The target is a bacterial PepSY domain-containing protein.

Target sequence: MSDSDTSSDNKVTRSNVIDKVEAYEGHPLDTDTYTFKEPEQNEDGDWGFSILDKEGNLEGSYIVTSDGEVTKYDENGGEIE

Starting nanobody sequence: DVQLQESGGGLVQAGGSLRLSCAASGSISEFNSLGWWRQAPGKEREFVARIVGRIIEYLADSVKGRFTISIDSAENTLALQMNRLKPEDTAVYYCFAERGSKYWGQGTQVTVSS

Structure prediction before any mutation:
Amino acid sequence: MSDSDTSSDNKVTRSNVIDKVEAYEGHPLDTDTYTFKEPEQNEDGDWGFSILDKEGNLEGSYIVTSDGEVTKYDENGGEIE
Amino acid sequence: DVQLQESGGGLVQAGGSLRLSCAASGSISEFNSLGWWRQAPGKEREFVARIVGRIIEYLADSVKGRFTISIDSAENTLALQMNRLKPEDTAVYYCFAERGSKYWGQGTQVTVSS
Repeated sequence: MSDSDTSSDNKVTRSNVIDKVEAYEGHPLDTDTYTFKEPEQNEDGDWGFSILDKEGNLEGSYIVTSDGEVTKYDENGGEIE
Repeated sequence: DVQLQESGGGLVQAGGSLRLSCAASGSISEFNSLGWWRQAPGKEREFVARIVGRIIEYLADSVKGRFTISIDSAENTLALQMNRLKPEDTAVYYCFAERGSKYWGQGTQVTVSS
């Protein structure tokens, strides 16, 4: 028996990193209120992108590990639970 | 046991530039967050710049457009490039690293003369 939803590879890619963040939040990202920058990847395979308000001020960010673990950060780079 | 050591401070005229470096005793890639704070005499330590996940750069409003934070993985160092320096940038600059615990360097003096 296989269950592709729960036993599938959780590898994060450019094509699915936003989906991982939306699953973490439990809702779609609010692009009416915020601008979300293009995701970038570091040398260890983690992904990250910034949350900006519509005036360009940094409101926070997300880091998504290559295994799919999401961490959200506030406007000063402090981790949010 | 994490040890952080800053370098690159000194005396510079207003409008000039300095590049600070911070060497870490362990792999710099193991920290969730790396950054720089500064403290002028008689003032509280204040945030200057932070990089999260080696991707997301945060800069204090007072230094945006003038300072750049970066990581050199090959040299295992965190850097702060400071351009168009002003006398109000005069302070001791501290390297900061975080992975659960917070770690601070000993500080390097930056003095900007008018």

All structures and outcomes described here are computed predictions, untested by experiment.

## Step 1

The binder receives R50Y/I56R in CDR2. Arg50 lies against target Gly77 and hydrogen-bonds to its backbone, while Ile56 rests on target Gly48, Phe49 and Ser61. Predicted binding is much weaker than for the starting sequence, which remains the working design. No reliable binding mode emerges, possibly because a backbone bond is lost and a charge enters a closely packed site.

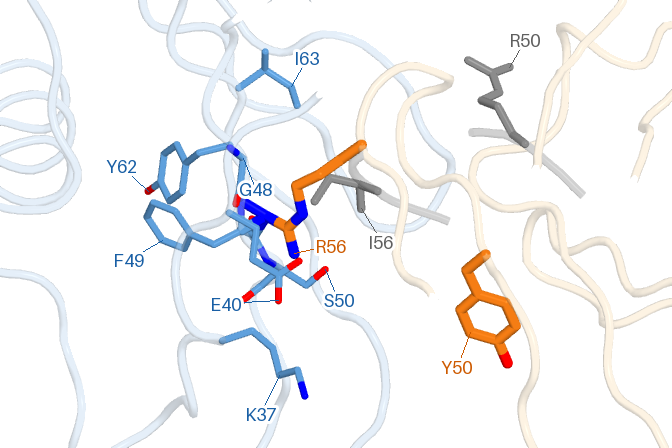
R50Y/I56R with target Gly48, Phe49 and Ile63; old side chains are gray, new ones orange and target residues blue. Throughout, dashed lines are the polar contacts of just the one model drawn; a bond that most other predictions lack is treated as absent in the text.

## Step 2

V52M/I56S replaces binder Val52, which contacts target Ile63, Tyr73 and Gly77, together with Ile56 on the target's strands. The calculation strongly disfavors the pair, and it is dropped. The binder cannot be placed with confidence; serine may offer too little nonpolar surface to stand in for isoleucine.

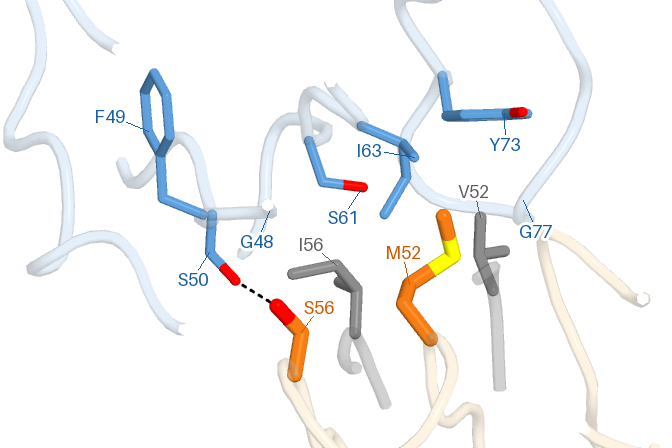
V52M/I56S with target Gly48, Phe49, Ile63 and Tyr73.

## Step 3

S29N/G53Y alters CDR1 Ser29, which grazes target Asp44, and CDR2 Gly53, whose backbone hydrogen-bonds to target Asn42. The result is a large predicted gain, and both replacements enter the working design.

Tyr53 keeps the backbone bond and lays its ring against target Asp46, Ile63 and Thr65. Elsewhere, binder Phe47 now meets target Asn76, and binder Arg50 bonds to that residue's backbone. Asn29 has no lasting contact, so covering strand surface that glycine leaves bare is the likelier explanation, although neither replacement is tested alone.

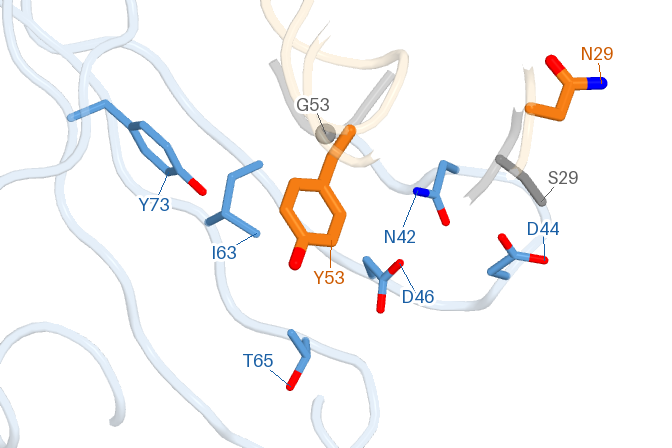
S29N/G53Y with target Asn42, Asp46, Ile63 and Thr65.

## Step 4

R54Q/Y58K acts on two CDR2 residues. Arg54 forms a salt bridge with target Asp44; Tyr58 lies against target Leu58 and the Glu75–Gly77 loop and hydrogen-bonds to target Ser61. The variant comes out far behind in the prediction and is discarded. Its placement is uncertain, but neutral glutamine cannot preserve a salt bridge, and flexible lysine may pack poorly where the ring sits.

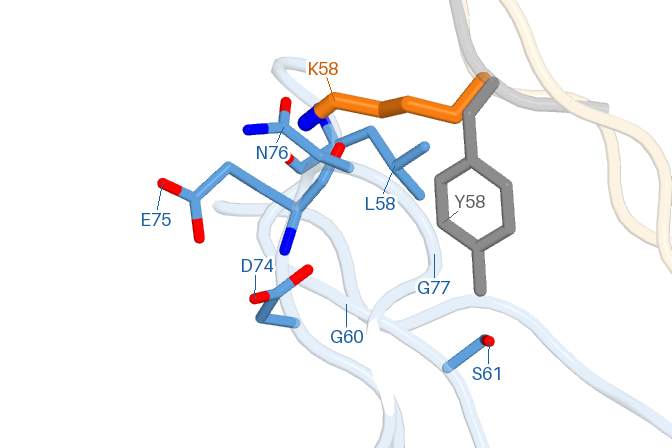
Y58K laid onto the earlier design's pose, with target Leu58, Ser61 and Asn76.

## Step 5

In I55D/Y58H, binder Tyr58 changes along with Ile55, which sits on target Asn42, Trp47 and Gly48. A large predicted loss follows, and the working design stands. There is no dependable complex to inspect. Aspartate could be costly in a packed position near the target's acidic residues, but its effect cannot be separated from that of histidine.

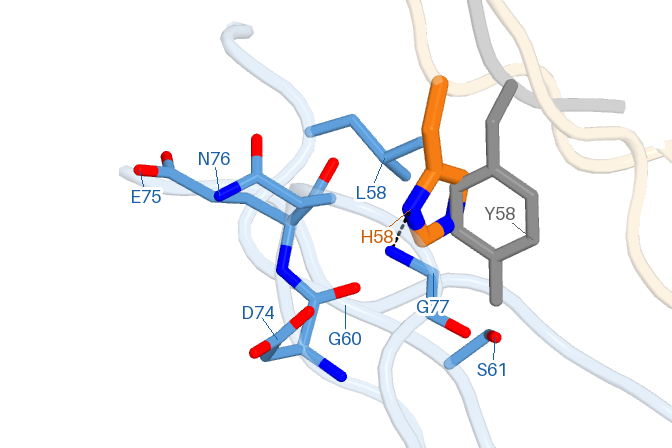
Y58H with target Leu58, Ser61 and Asp74–Gly77.

## Step 6

I56S/E57M exchanges binder Ile56, seated on target Gly48, Phe49 and Ser61, and Glu57, which only brushes target Leu58. The variant is predicted to bind more weakly and is not kept. Ser56 makes only glancing contact with target Ser61 and Ile63, and Met57 stays as peripheral as glutamate. Although binder Ile55 reaches target Ile63, this probably does not make up for the packing lost at position 56.

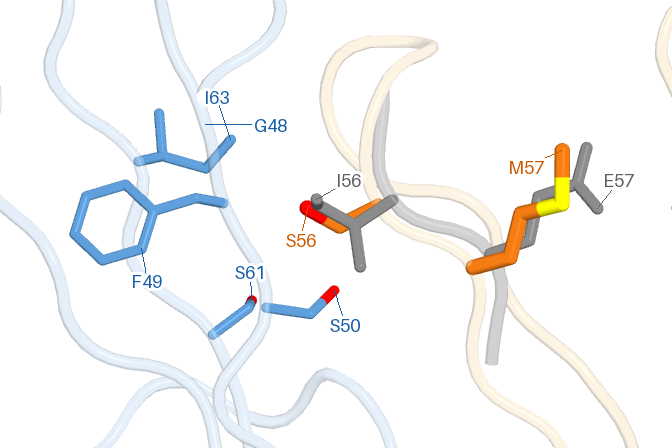
I56S/E57M with target Gly48, Phe49, Ser61 and Ile63.

## Step 7

I56S/Y58T puts small hydroxyl-bearing residues in place of binder Ile56 and Tyr58, which both contact target Ser61. Predicted binding is far weaker, so neither is retained. The calculation settles on no clear arrangement, perhaps because shortening both side chains removes too much contact surface.

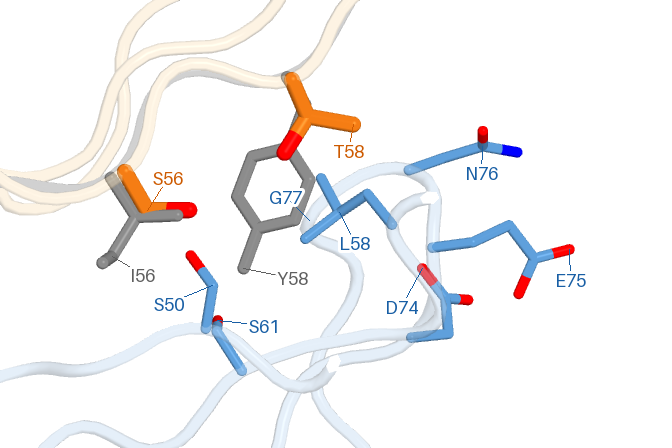
I56S/Y58T laid onto the earlier design's pose, with target Ser50, Leu58 and Ser61.

## Step 8

R50G/Y58W changes binder Arg50, bonded to the backbone of target Asn76 and Gly77, and Tyr58, which lies along the same loop. The pair is strongly disfavored by the calculation and set aside. Trp58 preserves tyrosine's packing but lacks the hydrogen bond to target Ser61, and Gly50 makes no stable contact. Losing arginine's hold on the loop is a plausible cause.

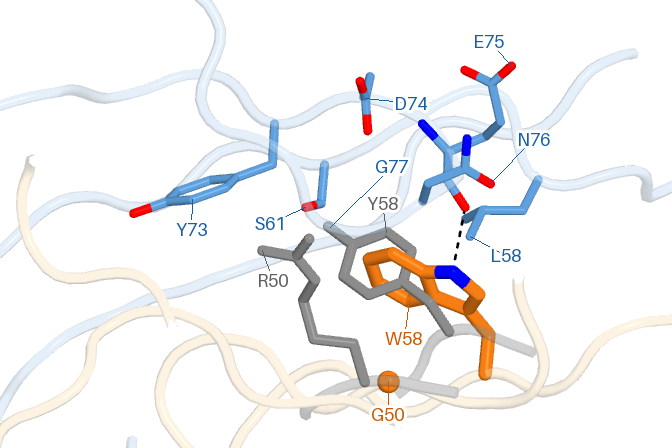
R50G/Y58W with target Leu58, Ser61, Asn76 and Gly77.

## Step 9

Y53D/Y58N replaces two binder rings: Tyr53, over target Asp46, Ile63 and Thr65, and Tyr58, beside target Leu58. The predicted loss is large, leaving the working design unchanged. No trustworthy pose results. Aspartate would probably cover target Ile63 poorly and be repelled by target Asp46.

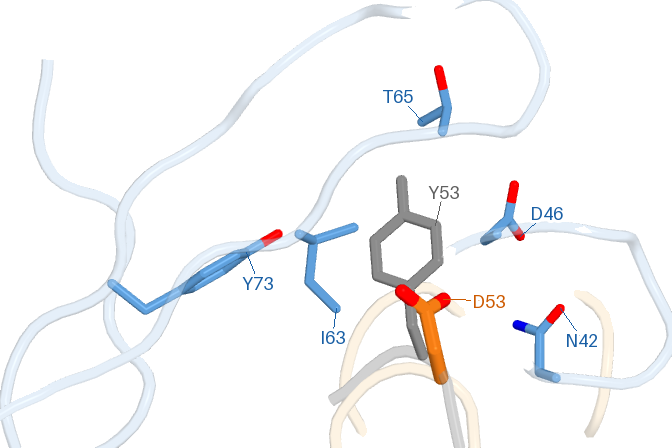
Y53D laid onto the earlier design's pose, with target Asp46, Ile63 and Thr65.

## Step 10

R50W/Y53L/I55S/Y58N spans CDR2, where Arg50 and Tyr58 meet the target's Gly77 loop and Tyr53 and Ile55 meet its strands around Asn42. This variant falls far behind in the prediction and is dropped. With the binder's position unresolved, no single replacement can be blamed.

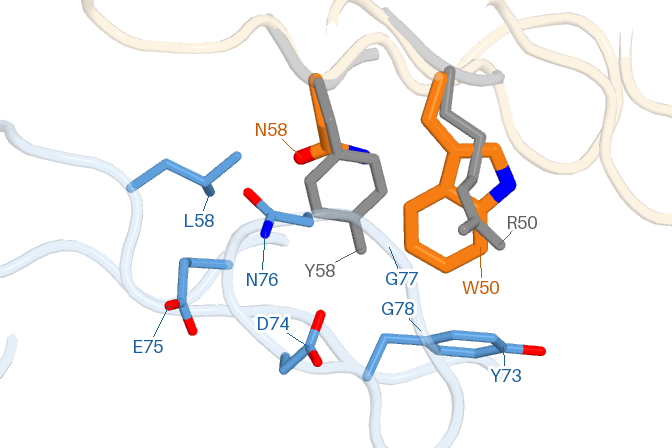
R50W/Y58N laid onto the earlier design's pose, with target Leu58, Asn76 and Gly77.

## Step 11

V52L/Y53E/R54Y/Y58R alters binder Val52 and Tyr53, both touching target Ile63, Arg54, paired with target Asp44, and Tyr58, against target Leu58. The variant is predicted to bind much more weakly and is rejected. Its contacts cannot be assigned, though adding glutamate and removing arginine near target Asp44 and Asp46 may be electrostatically unfavorable.

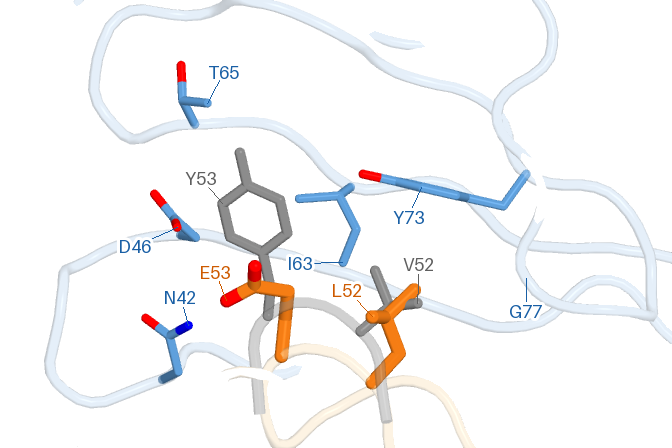
V52L/Y53E with target Asp46, Ile63 and Tyr73.

## Step 12

N29H/V52L/I56T/Y58I changes binder Asn29, which has no steady partner, Val52 on target Ile63 and Tyr73, Ile56 on the strands, and Tyr58 along the target's Glu75–Gly77 loop. Predicted binding is about the same, and the working design is retained.

His29 hydrogen-bonds to target Glu43, Leu52 rests on target Tyr73, and binder Ile55 gains target Gln41. Thr56 only skims the strands, while Ile58 keeps target Leu58 and Asn76. The new contacts may offset the reduced packing. In this combination, position 58 does not need an aromatic ring.

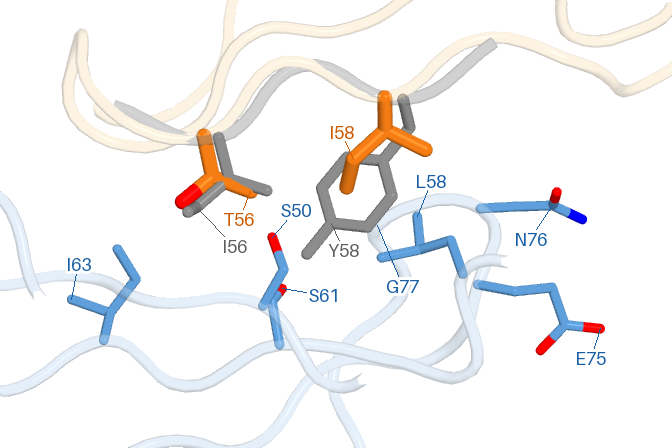
I56T/Y58I with target Leu58, Ser61, Ile63 and Asn76.

## Step 13

R50H/I56S replaces binder Arg50, bonded to the target backbone at Asn76 and Gly77, and Ile56, over target Gly48 and Phe49. The calculation disfavors it heavily, and it is not carried forward. No convincing complex forms; histidine may be too short to reproduce arginine's bonds, compounding serine's sparse packing.

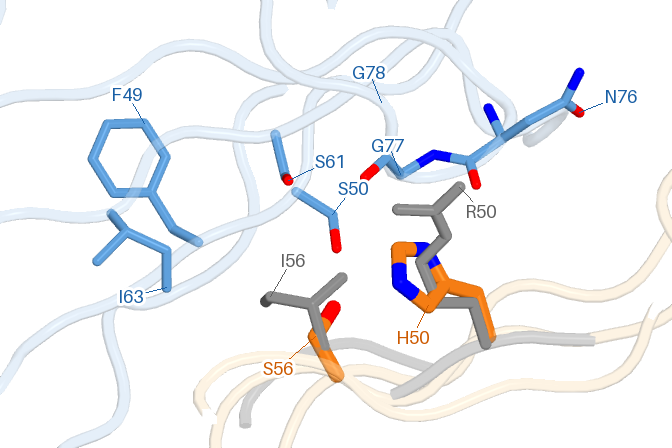
R50H/I56S laid onto the earlier design's pose, with target Phe49, Asn76 and Gly77.

## Step 14

R54H/Y58Q revisits binder Arg54, the partner of target Asp44, and Tyr58, hydrogen-bonded to target Ser61. The outcome is a large predicted loss, and both are discarded. The binding geometry is uncertain, but histidine, being shorter and mostly neutral, is unlikely to sustain the salt bridge.

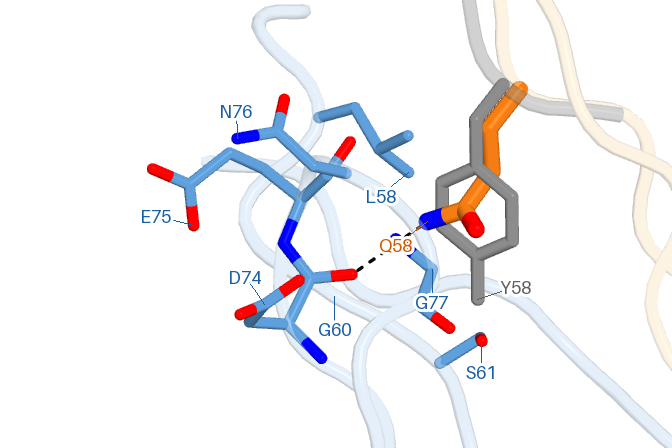
Y58Q with target Leu58, Ser61 and Asp74–Gly77.

## Step 15

V52L/Y58H exchanges binder Val52, on target Ile63 and Tyr73, and Tyr58, on target Leu58, Ser61 and Glu75–Gly77. The pair comes out ahead in the prediction and joins the working design.

His58 keeps tyrosine's contacts, adds target Gly60, and hydrogen-bonds to the target backbone at Asp74, Glu75 and Gly77. Leu52 lies against target Tyr73 and binder Ile55 picks up target Gln41, while binder Arg50 loses its bond to target Asn76. A compact ring able to donate and accept hydrogen bonds may suit this loop, though leucine could also contribute. The result suggests that I55D drives the loss in step 5.

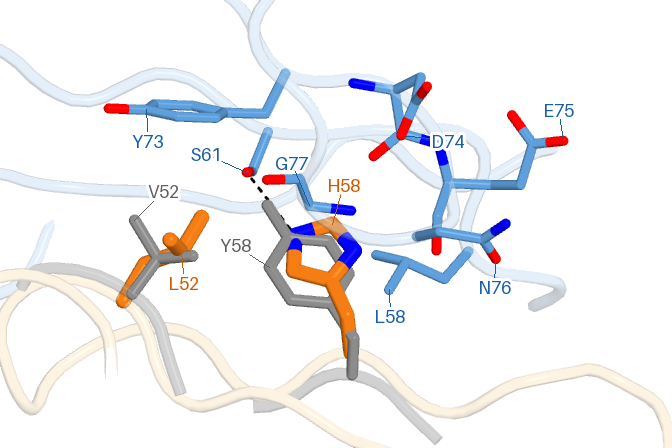
V52L/Y58H with target Ser61, Tyr73 and Asp74–Gly77.

## Step 16

R50L/L52V replaces binder Arg50, bonded to the backbone of target Gly77, and returns Leu52, on target Tyr73, to valine. Predicted binding is much weaker, so the working design stays.

Leu50 still touches target Gly77, but its side chain cannot hydrogen-bond, and Val52 meets target Ser61 and Tyr73. The binder shifts: its Asn32 and Ser33 reach target Tyr73 and Gly77, respectively, while its Phe47 leaves target Asn76, Ile55 leaves target Gln41, and Tyr53 loses the bond to target Asn42. Arginine may therefore help fix the binder's orientation.

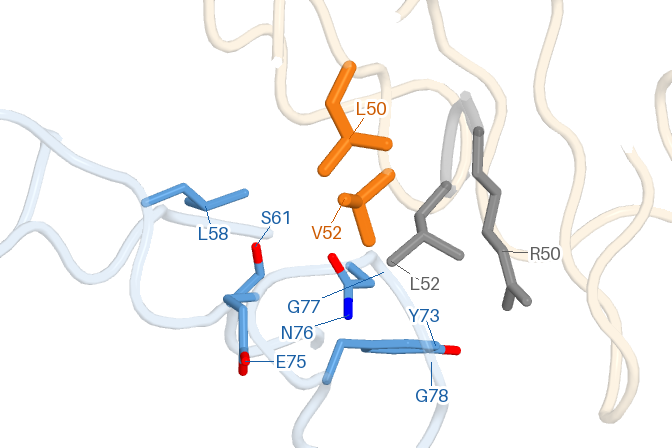
R50L/L52V with target Ser61, Tyr73 and Gly77.

## Step 17

I55M/I56H changes the binder's adjacent isoleucines. Ile55 covers target Glu40–Asn42, Trp47 and Gly48, and Ile56 covers target Gly48, Phe49 and Ser61. The variant comes out far behind in the prediction and is dropped.

Met55 trades target Glu40 and Gly48 for Asp46. His56 keeps isoleucine's partners and adds a bond to the backbone of target Phe49, and binder Leu52 gains target Gly77. These contacts do not readily explain so large a loss.

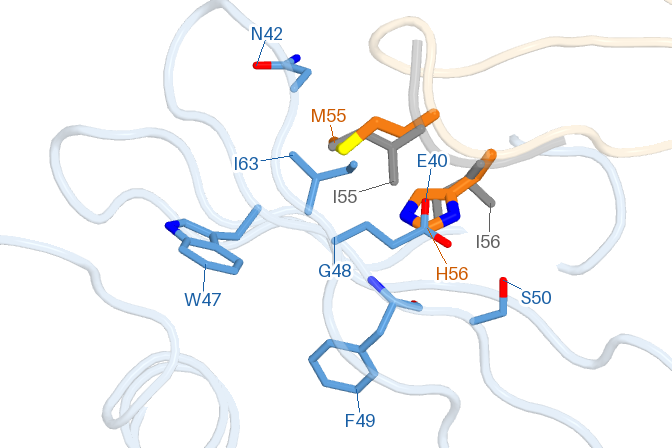
I55M/I56H with target Glu40, Trp47, Gly48 and Phe49.

## Step 18

N29R/N32T/I56L/H58I alters CDR1 Asn29 and Asn32, neither steadily engaged, along with binder Ile56 on the strands and His58, bonded to target Ser61 and the loop backbone. The combination is favored by the calculation and becomes the working design.

Arg29 forms salt bridges with target Glu43 and Asp44, whereas Thr32 remains unengaged. Leu56 sits on target Gly48, Phe49 and Ile63. Ile58 gives up histidine's hydrogen bonds but contacts target Leu58 and Asn76, and binder Arg50 regains the backbone of target Asn76. Charge pairing with the acidic loop plausibly outweighs the lost bonds, although no replacement is isolated.

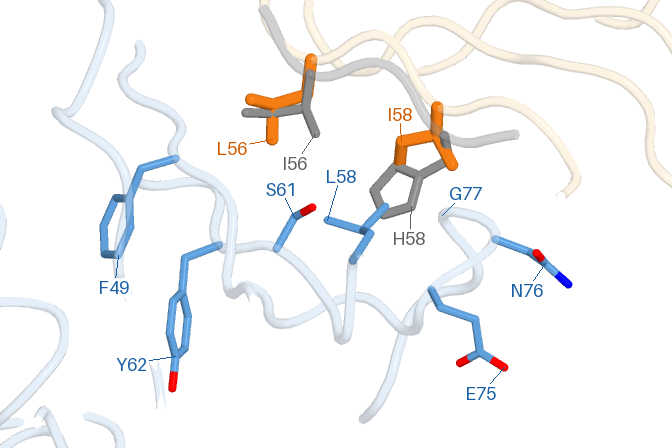
I56L/H58I with target Phe49, Leu58, Ser61 and Asn76.

## Step 19

R54S/I58Y replaces binder Arg54, paired with target Asp44, and Ile58, against target Leu58 and Asn76. The variant is predicted to bind far more weakly and is not adopted.

Tyr58 recovers its loop packing and its bond to target Ser61, but Ser54 finds no steady partner. Binder Arg29 also loses target Asp44, Arg50 its bond to target Asn76, and Ile55 a contact with target Asp46. Since earlier working designs accommodate Tyr58, removal of Arg54 is the more probable cause.

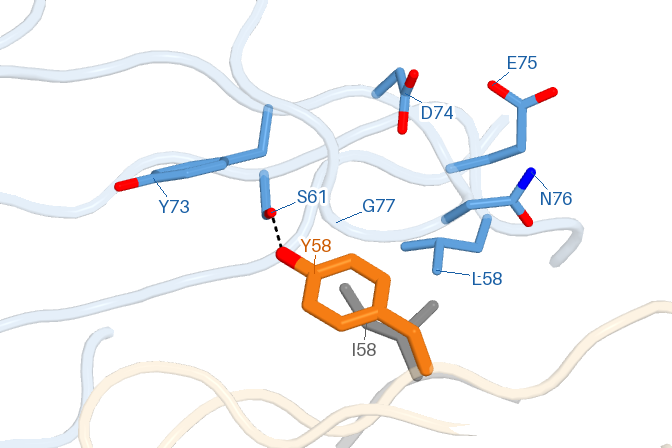
I58Y with target Leu58, Ser61 and Glu75–Gly77.

## Final design

The best design overall is that of step 18, which builds on steps 3 and 15. It differs from the start by S29R/N32T/V52L/G53Y/I56L/Y58I and is predicted to bind much more tightly, through a confidently modelled interface.

Final sequence: DVQLQESGGGLVQAGGSLRLSCAASGSIREFTSLGWWRQAPGKEREFVARILYRILEILADSVKGRFTISIDSAENTLALQMNRLKPEDTAVYYCFAERGSKYWGQGTQVTVSS

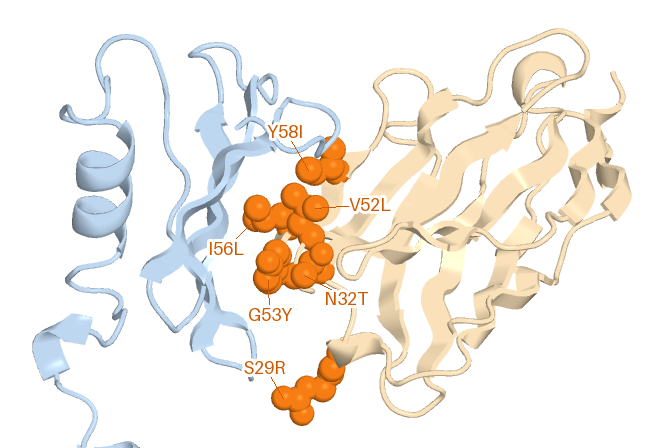
The final complex, with the target pale blue, the binder pale orange and side chains that differ from the start as orange spheres.

## What the predictions favor

The predictions favor a binder whose CDR2 covers the target's strands with largely nonpolar side chains. Tyr53 lies over target Asp46, Ile63 and Thr65, and Leu52 meets target Tyr73. Isoleucine at 55 and leucine or isoleucine at 56 cover the surface around target Trp47–Phe49.

Arginines are favored at the flanking loops: binder positions 29 and 54 pair with the target's acidic Glu43–Asp44 segment, and position 50 bonds to the target backbone at Asn76 and Gly77, where framework Phe47 adds packing on Asn76. Binder position 58 accommodates tyrosine, histidine or isoleucine, all of which contact target Leu58 and Asn76.

The calculations disfavor every variant that removes binder Arg50 or Arg54, places an acidic residue at 53 or 55, or puts serine, arginine or histidine at 56. Because replacements are always made together, these preferences for individual positions remain inferences.